Target, an ABC transporter permease from Bacillaceae: MGIRKECKCKSSAFRAVNTATSIPFPVANTFGRVLFSNEQFDLANEYNPATSTFVAKTAGIYFFTSAIIFRPNNLNVDYEVQLQFTVNGSAPDVEVDYTGFNAAIFNVVEVNDILRLNAGDRVEVIALSTTPGSILADSRVRFAGARFPSPTA

Starting design, a 93-residue minibinder: GKERIMNRKISLEELKKLLIKAYGEDENSIKEVDLYIKNVALIVKEEKEISYDELIMFGINLSYQYKAKGISEDEFIKRLLEAYEELVEKEEQ

Predicted structure:
Amino acid sequence: MGIRKECKCKSSAFRAVNTATSIPFPVANTFGRVLFSNEQFDLANEYNPATSTFVAKTAGIYFFTSAIIFRPNNLNVDYEVQLQFTVNGSAPDVEVDYTGFNAAIFNVVEVNDILRLNAGDRVEVIALSTTPGSILADSRVRFAGARFPSPTA
Amino acid sequence: GKERIMNRKISLEELKKLLIKAYGEDENSIKEVDLYIKNVALIVKEEKEISYDELIMFGINLSYQYKAKGISEDEFIKRLLEAYEELVEKEEQ
């Protein structure tokens, strides 16, 4: 029989945004966590909006996306912004996805990745700027992801 | 837990005091929290009331950026929320 069986695991997808308050980044060249407290959906109850932490309940292959809008305190300097995921709190051991521009006013930065996770793995978002500033409270500041279907063990 | 504590909003000045209690009360720690609060003041108006969820967000943000204290994020937030609970209990006198 050539018909594929339906996936037995619960669907995994979530989306959260930052609309509550801007996130300060007062120290240049220092990573800070990006926080997304407004959960829009979370199909498998894997996202904690209080800490902005995704914890995979099922081992698998996951897609993640995040975007921020950065506002520098000094609008007259060139600067760079880095945005990346961490897995289990580790930034040095994870490939850093860097997307930053010398923008005229505000820097919009976006990162996407496909990650193999074990059950219990934590995924969070961190950012760094070469100049002090903040990440805006805006619905375009987001953290989202989904697990690819795995119809067979 | 007692959910009614979670509804007491705080001022920016109260946020500073709570962060000092959680972060450290030595001179250097106070200077670091003061710098952080000055940056928060650029984003929020002085009269803004800060919600319980915002307190947690600022706590996580400060604890991550100033890891030099060797305190885990979880332990820092625990200290912060204990200080918040003490603030609320003091007002019920």

The site centred on the target's I23–F25 strand and its flanking loops, with F31, G32, R33 and L35 on one side and N73, G133 and S134 on the other. The binder met it mainly through helix 3 (Y36, N39, I43) and helix 4 (M57, F58, I60, N61, Y64, Q65, Y66), while E73 on helix 5 formed a salt bridge with target R33. All structures and outcomes described here were computed, and none came from a binding measurement.

## Y64A

The helix 4 mutation Y64A was predicted to be harmful. The tyrosine had rested against target F31, G32, R33 and I126, and with alanine there the binder could not be placed reliably. A methyl group probably left too much of that broad patch uncovered. The starting design remained the parent sequence.

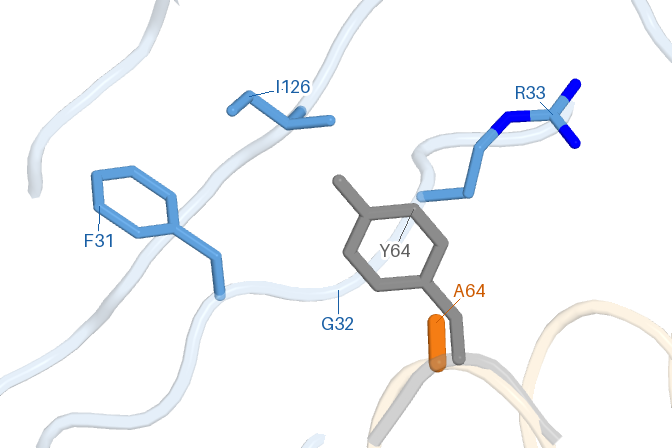
Y64A beside target F31, G32, R33 and I126, with the old side chain in gray, the new one in orange and target residues in blue. In every panel, a dashed line is a polar contact in that particular model; the text follows the consensus of the predictions, so the two can differ.

## I43N

I43N, on helix 3, was predicted to be very helpful. Isoleucine had touched target S22, P24 and S134; asparagine stayed against S22 and hydrogen-bonded to S134. Nearby, binder L35 reached target P26, and binder N39 gained contact with P24 and a hydrogen bond to the G133 backbone, although binder N61 lost its bond to the P24 backbone. An amide plausibly suited the two serines better than a hydrocarbon did. This variant became the parent sequence.

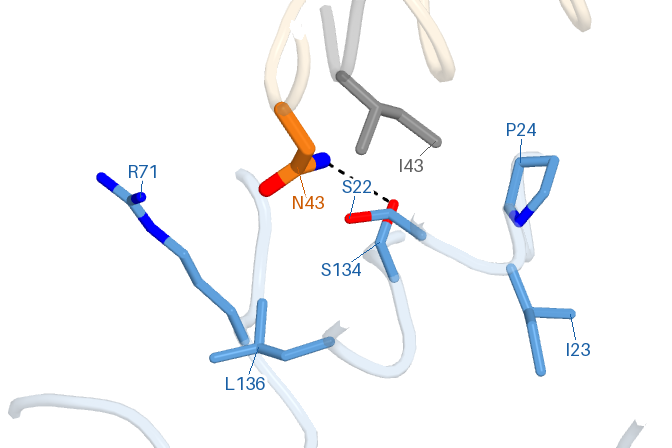
I43N with target S22, I23, P24 and S134.

## L35G, I56T and N61S

Combining L35G on helix 3 with I56T and N61S on helix 4 was predicted to be very harmful. Binder L35 had lain against target P26 and N61 against I23, while I56 only grazed A50. No dependable binding arrangement emerged. Smaller side chains may have given up packing, and glycine may have loosened the helix, but the effects could not be separated.

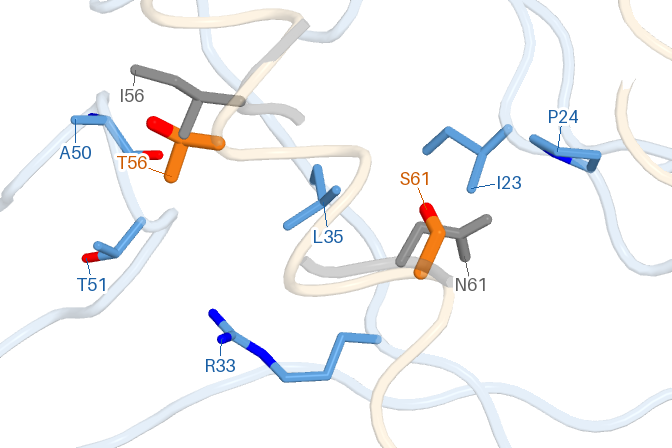
N61S and I56T laid onto the parent's pose, near target I23, P24, R33 and A50.

## K48A and Q65N

The loop mutation K48A, paired with Q65N on helix 4, was predicted to be strongly harmful. Binder Q65 had hydrogen-bonded to the target's P24 backbone and contacted F25, T30 and G32, whereas K48 merely brushed A20 and T21. The variant's position on the target was uncertain. Asparagine's shorter reach might have broken the backbone bond, though losing the lysine could also have mattered.

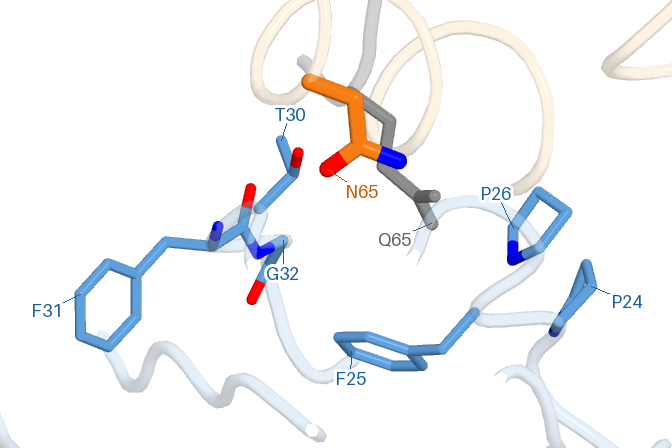
Q65N among target P24, F25, T30 and G32.

## V40I and E54R

A variant carrying V40I on helix 3 and E54R on helix 4 was predicted to be very harmful. Binder V40 had sat against target P24, and E54 against A20 and T21. Both replacements added bulk and one reversed a charge, so crowding or altered electrostatics could explain why no convincing complex was found.

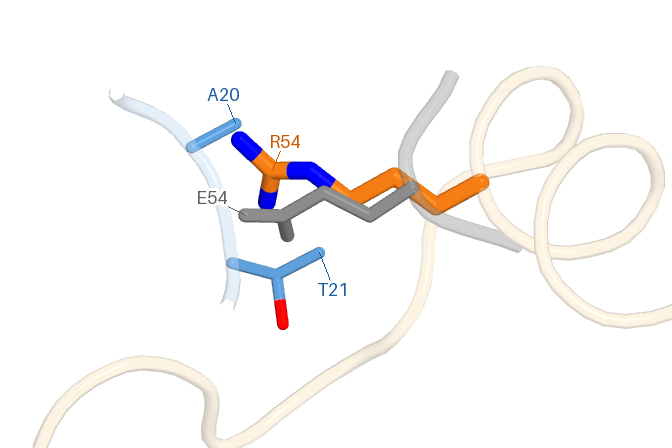
E54R next to target A20 and T21.

## N39E, E54D and N61S

Together, N39E on helix 3 and E54D and N61S on helix 4 were predicted to be severely harmful. Binder N39 had touched target P24 and P26 and hydrogen-bonded to N73, S134 and the G133 backbone. A charged glutamate side chain cannot donate hydrogen bonds, which may have disrupted that network. The other mutations shortened side chains facing target A20, T21 and I23, so the loss of a reliable placement had several possible causes.

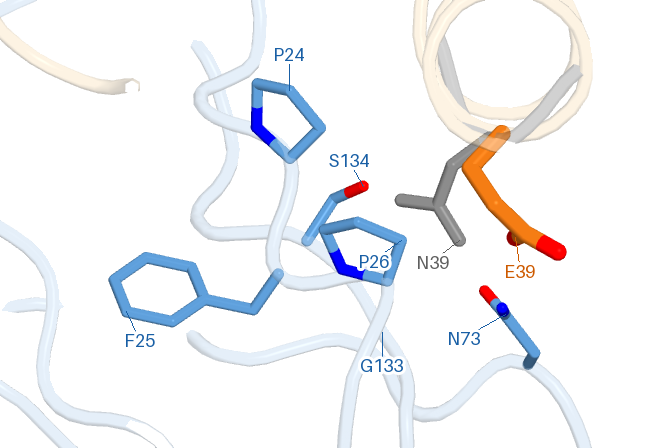
N39E laid onto the parent's pose, with target P24, P26, N73, G133 and S134.

## I30E and N43I

On helix 3, I30E with the reversion N43I was predicted to be very harmful. Binder position 30 made no lasting target contact in either form. Isoleucine at 43 touched target S22 and P24 but gave up the S134 hydrogen bond, and the contacts that binder L35 and N39 had gained with I43N disappeared. Hydrogen bonds from binder E54 to target T21 and from N61 to the P24 backbone apparently did not compensate. This supported the value of N43, although I30E may have contributed.

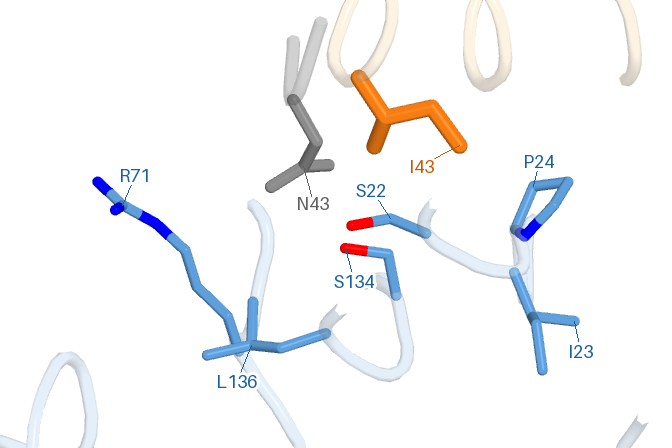
N43I with target S22, I23, P24 and S134.

## L42K

By itself, L42K on helix 3 was predicted to be strongly harmful. Leucine had leaned on target N73, and the lysine variant had no trustworthy bound arrangement. A flexible, charged side chain may have disturbed local packing, either at the interface edge or within the binder.

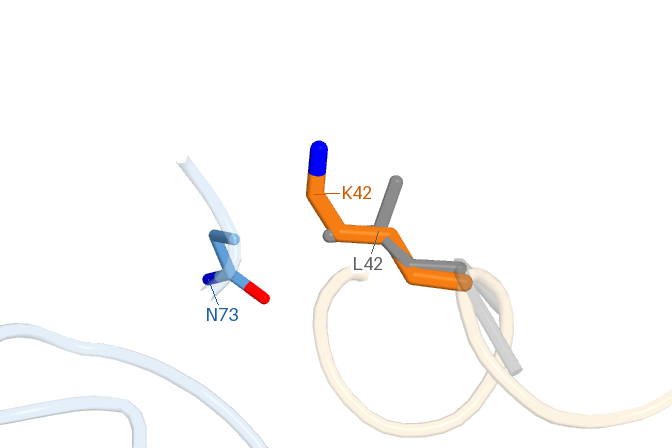
L42K beside target N73.

## V44H, Y64G and Q65L

The loop mutation V44H, with Y64G and Q65L on helix 4, was predicted to be very harmful. Binder V44 had only skimmed target T21. Glycine removed the ring that covered target F31, G32, R33 and I126, and leucine lacked the amide with which Q65 could bond to the P24 backbone. These losses probably contributed to the binder's uncertain placement, but this variant isolated neither.

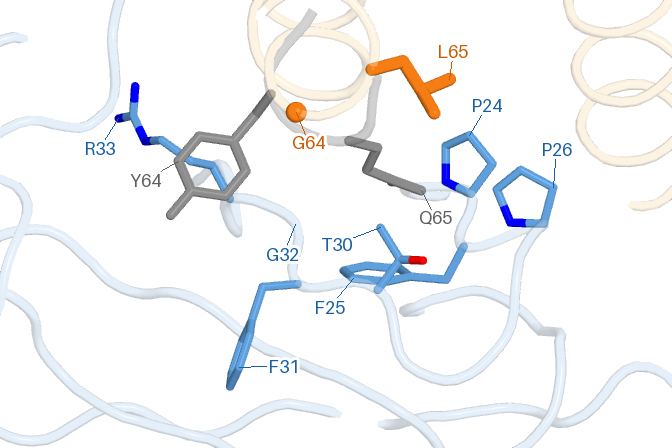
Q65L and Y64G laid onto the parent's pose, near target P24, F25, F31, G32 and R33.

## L35I and Y64L

Pairing L35I on helix 3 with Y64L on helix 4 was predicted to be severely harmful. Binder L35 had contacted target P26, and Y64 the patch around F31; afterwards no reliable complex was obtained. Leucine may have been a poor substitute for a flat aromatic ring, though β-branching at position 35 could also have upset helix 3.

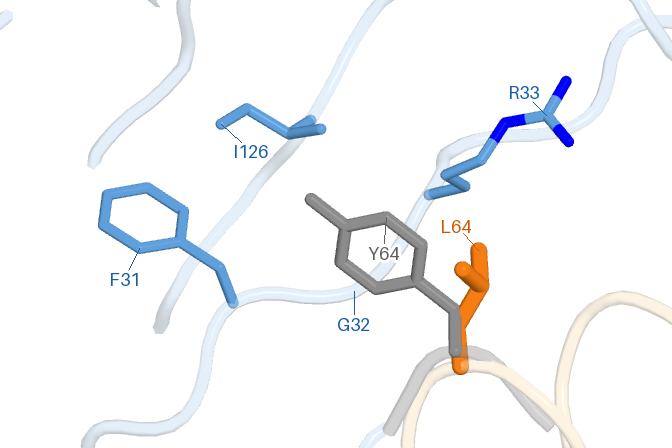
Y64L facing target F31, G32, R33 and I126.

## V44S and N61G

V44S in the loop and N61G on helix 4 were jointly predicted to be very harmful. Binder V44 had made only glancing contact with target T21, while N61 had rested on I23. The variant could not be positioned with confidence. Glycine removed that side chain and may have destabilized the helix, although a role for V44S was not excluded.

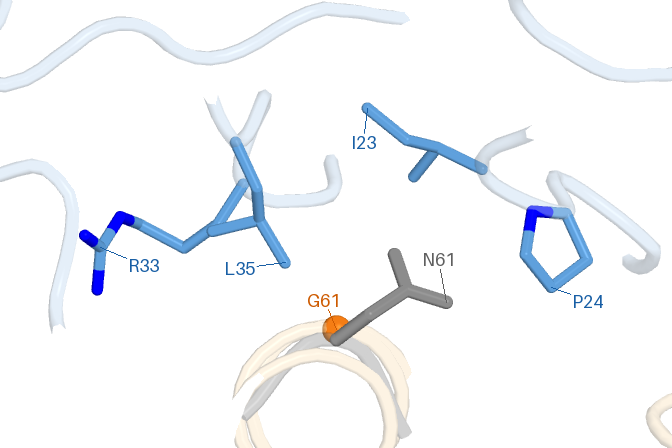
N61G near target I23, P24, R33 and L35.

## N39Q, F58Y and E91D

Combining N39Q on helix 3, F58Y on helix 4 and E91D on helix 5 was predicted to be helpful. Binder Q39 kept the hydrogen bonds to target N73, S134 and the G133 backbone, stayed against P24 and P26, and added packing against G133. Binder Y58 still lay on P24 and now hydrogen-bonded to T21, presumably through its hydroxyl. Position 91 stayed out of the interface. Elsewhere, binder N61 gained a bond to the target's R33 backbone, and L42 eased away from N73.

Both interface mutations preserved the existing chemistry while adding reach or a polar group, which may explain the gain, though neither was tested alone. All three mutations entered the parent sequence.

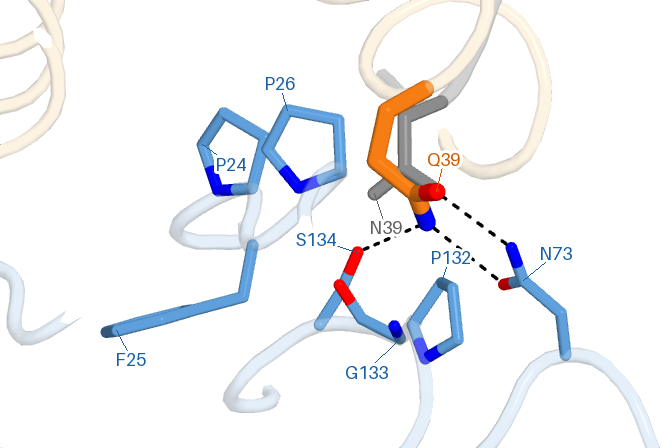
N39Q among target P24, P26, N73, G133 and S134.

## E32A, L42K and I50V

E32A and L42K on helix 3, with I50V in a loop, were predicted to be strongly harmful. Binder positions 32 and 50 had no persistent target contact, and position 42 only grazed target N73 as either leucine or lysine. The contacts did not explain the result, although L42K's earlier outcome made it a likely contributor.

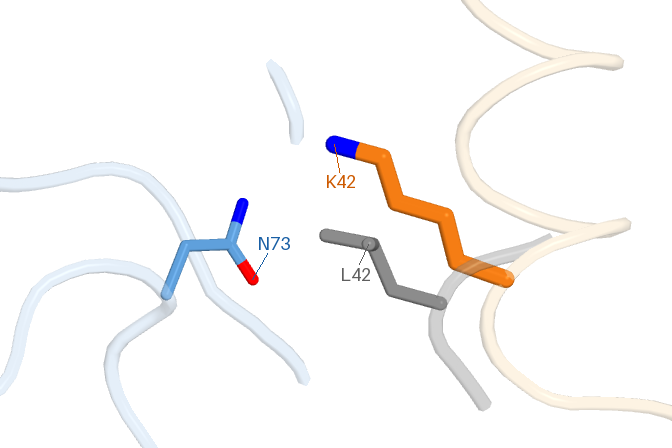
L42K in this variant, with target N73.

## K2E and Y23H

K2E on helix 1 and Y23H on helix 2 were together predicted to be helpful. Neither position engaged the target steadily before or after, and the only contact change was that binder Q65 stopped packing against target F25. The interface therefore offered no explanation; an effect on the binder's own fold or charge was possible. Both mutations were carried into the parent sequence.

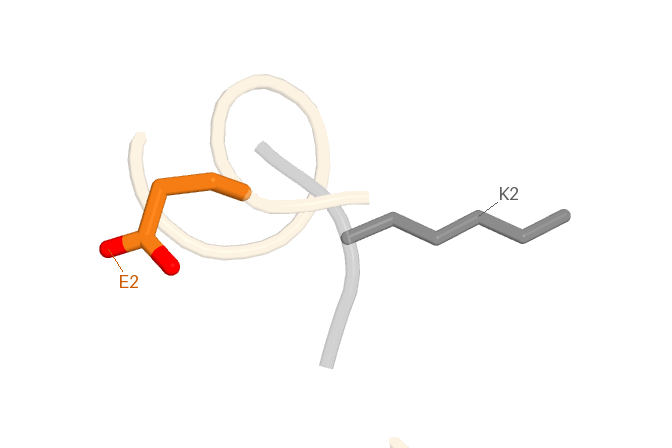
K2E, with no target residue close enough to be drawn.

## Y64G and Q65I

The adjacent helix 4 mutations Y64G and Q65I were predicted to be harmful. Where tyrosine had covered target F31, G32, R33 and I126, glycine scarcely reached F31. Binder I65 touched target V27 and T30 but lost G32 and the hydrogen bond to the P24 backbone. Binder Y66 gained contact with V27, while binder E73 came near the like-charged target E124. The new nonpolar contacts seemingly could not replace the ring and amide.

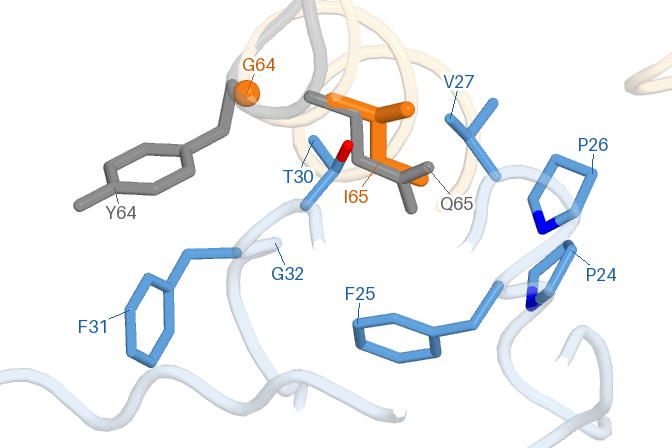
Q65I and Y64G with target P24, V27, T30, F31 and G32.

## K48M

The single loop mutation K48M was predicted to be very harmful. Lysine had no stable target contact in the parent sequence, yet the methionine variant could not be placed reliably, so direct contacts did not account for the outcome. As K48A had also appeared in a harmful variant, the loop may have depended on a charged or polar residue here.

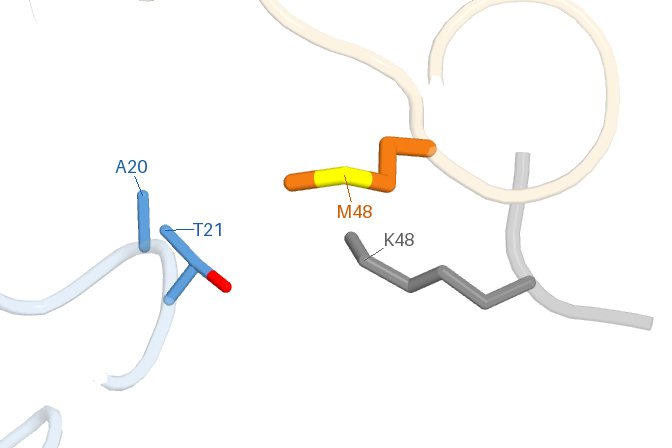
K48M laid onto the parent's pose, near target A20 and T21.

## E54T

E54T on helix 4 was predicted to be harmless, with essentially no change either way. Threonine lay against target T21 as glutamate had, suggesting that this contact did not require a negative charge. The mutation was not carried forward.

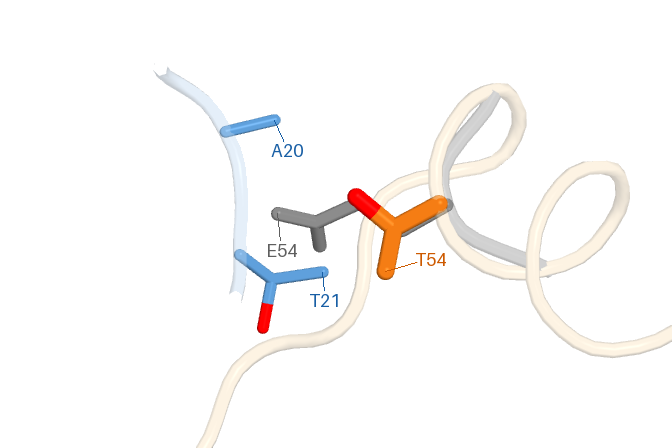
E54T beside target A20 and T21.

## The resulting design

The best design carried K2E, Y23H, N39Q, I43N, F58Y and E91D, and was predicted to be a large improvement on the start, with a confidently modelled interface.

Final sequence: GEERIMNRKISLEELKKLLIKAHGEDENSIKEVDLYIKQVALNVKEEKEISYDELIMYGINLSYQYKAKGISEDEFIKRLLEAYEELVEKDEQ

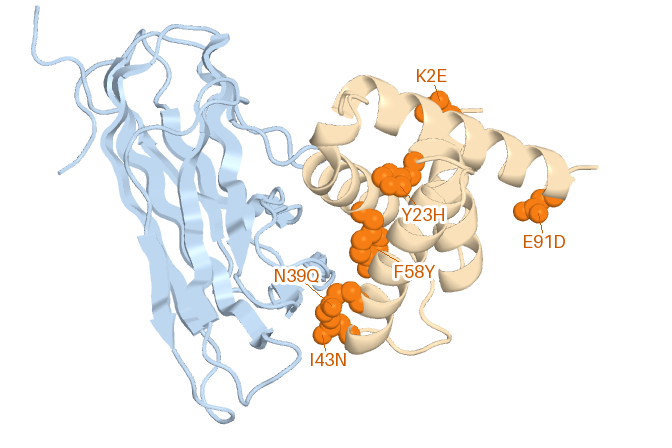
The whole final complex, with the target in pale blue, the binder in pale orange and side chains that differ from the start as orange spheres.

## What the target wanted

The predictions favored nonpolar packing around the target's prolines, bordered by neutral hydrogen-bonding groups. On helix 3, binder L35, Y36 and V40 covered target P24 and P26. Amides suited the polar edge: Q39 reached target N73, G133 and S134, and N43, the only gain traced to a single mutation, bonded to S134.

On helix 4, the favored arrangement placed a large aromatic residue at 64 over target F31–R33 and I126, glutamine at 65 on the P24 backbone, asparagine at 61 by I23 and the R33 backbone, and tyrosine at 58 between T21 and P24. Position 54 accepted glutamate or threonine. Binder M57 and I60 covered target L35, and binder E73 paired with target R33, but these three were never varied.

The predictions argued against shrinking binder Y64, returning to isoleucine at 43, or introducing lysine at 42 or methionine at 48. Less directly, combined mutations cautioned against glycine in the interface helices, a carboxylate at 39, and shortening or removing the amides at 61 and 65. Positions with little or no target contact also shifted the predictions, so they could not be assumed free to change.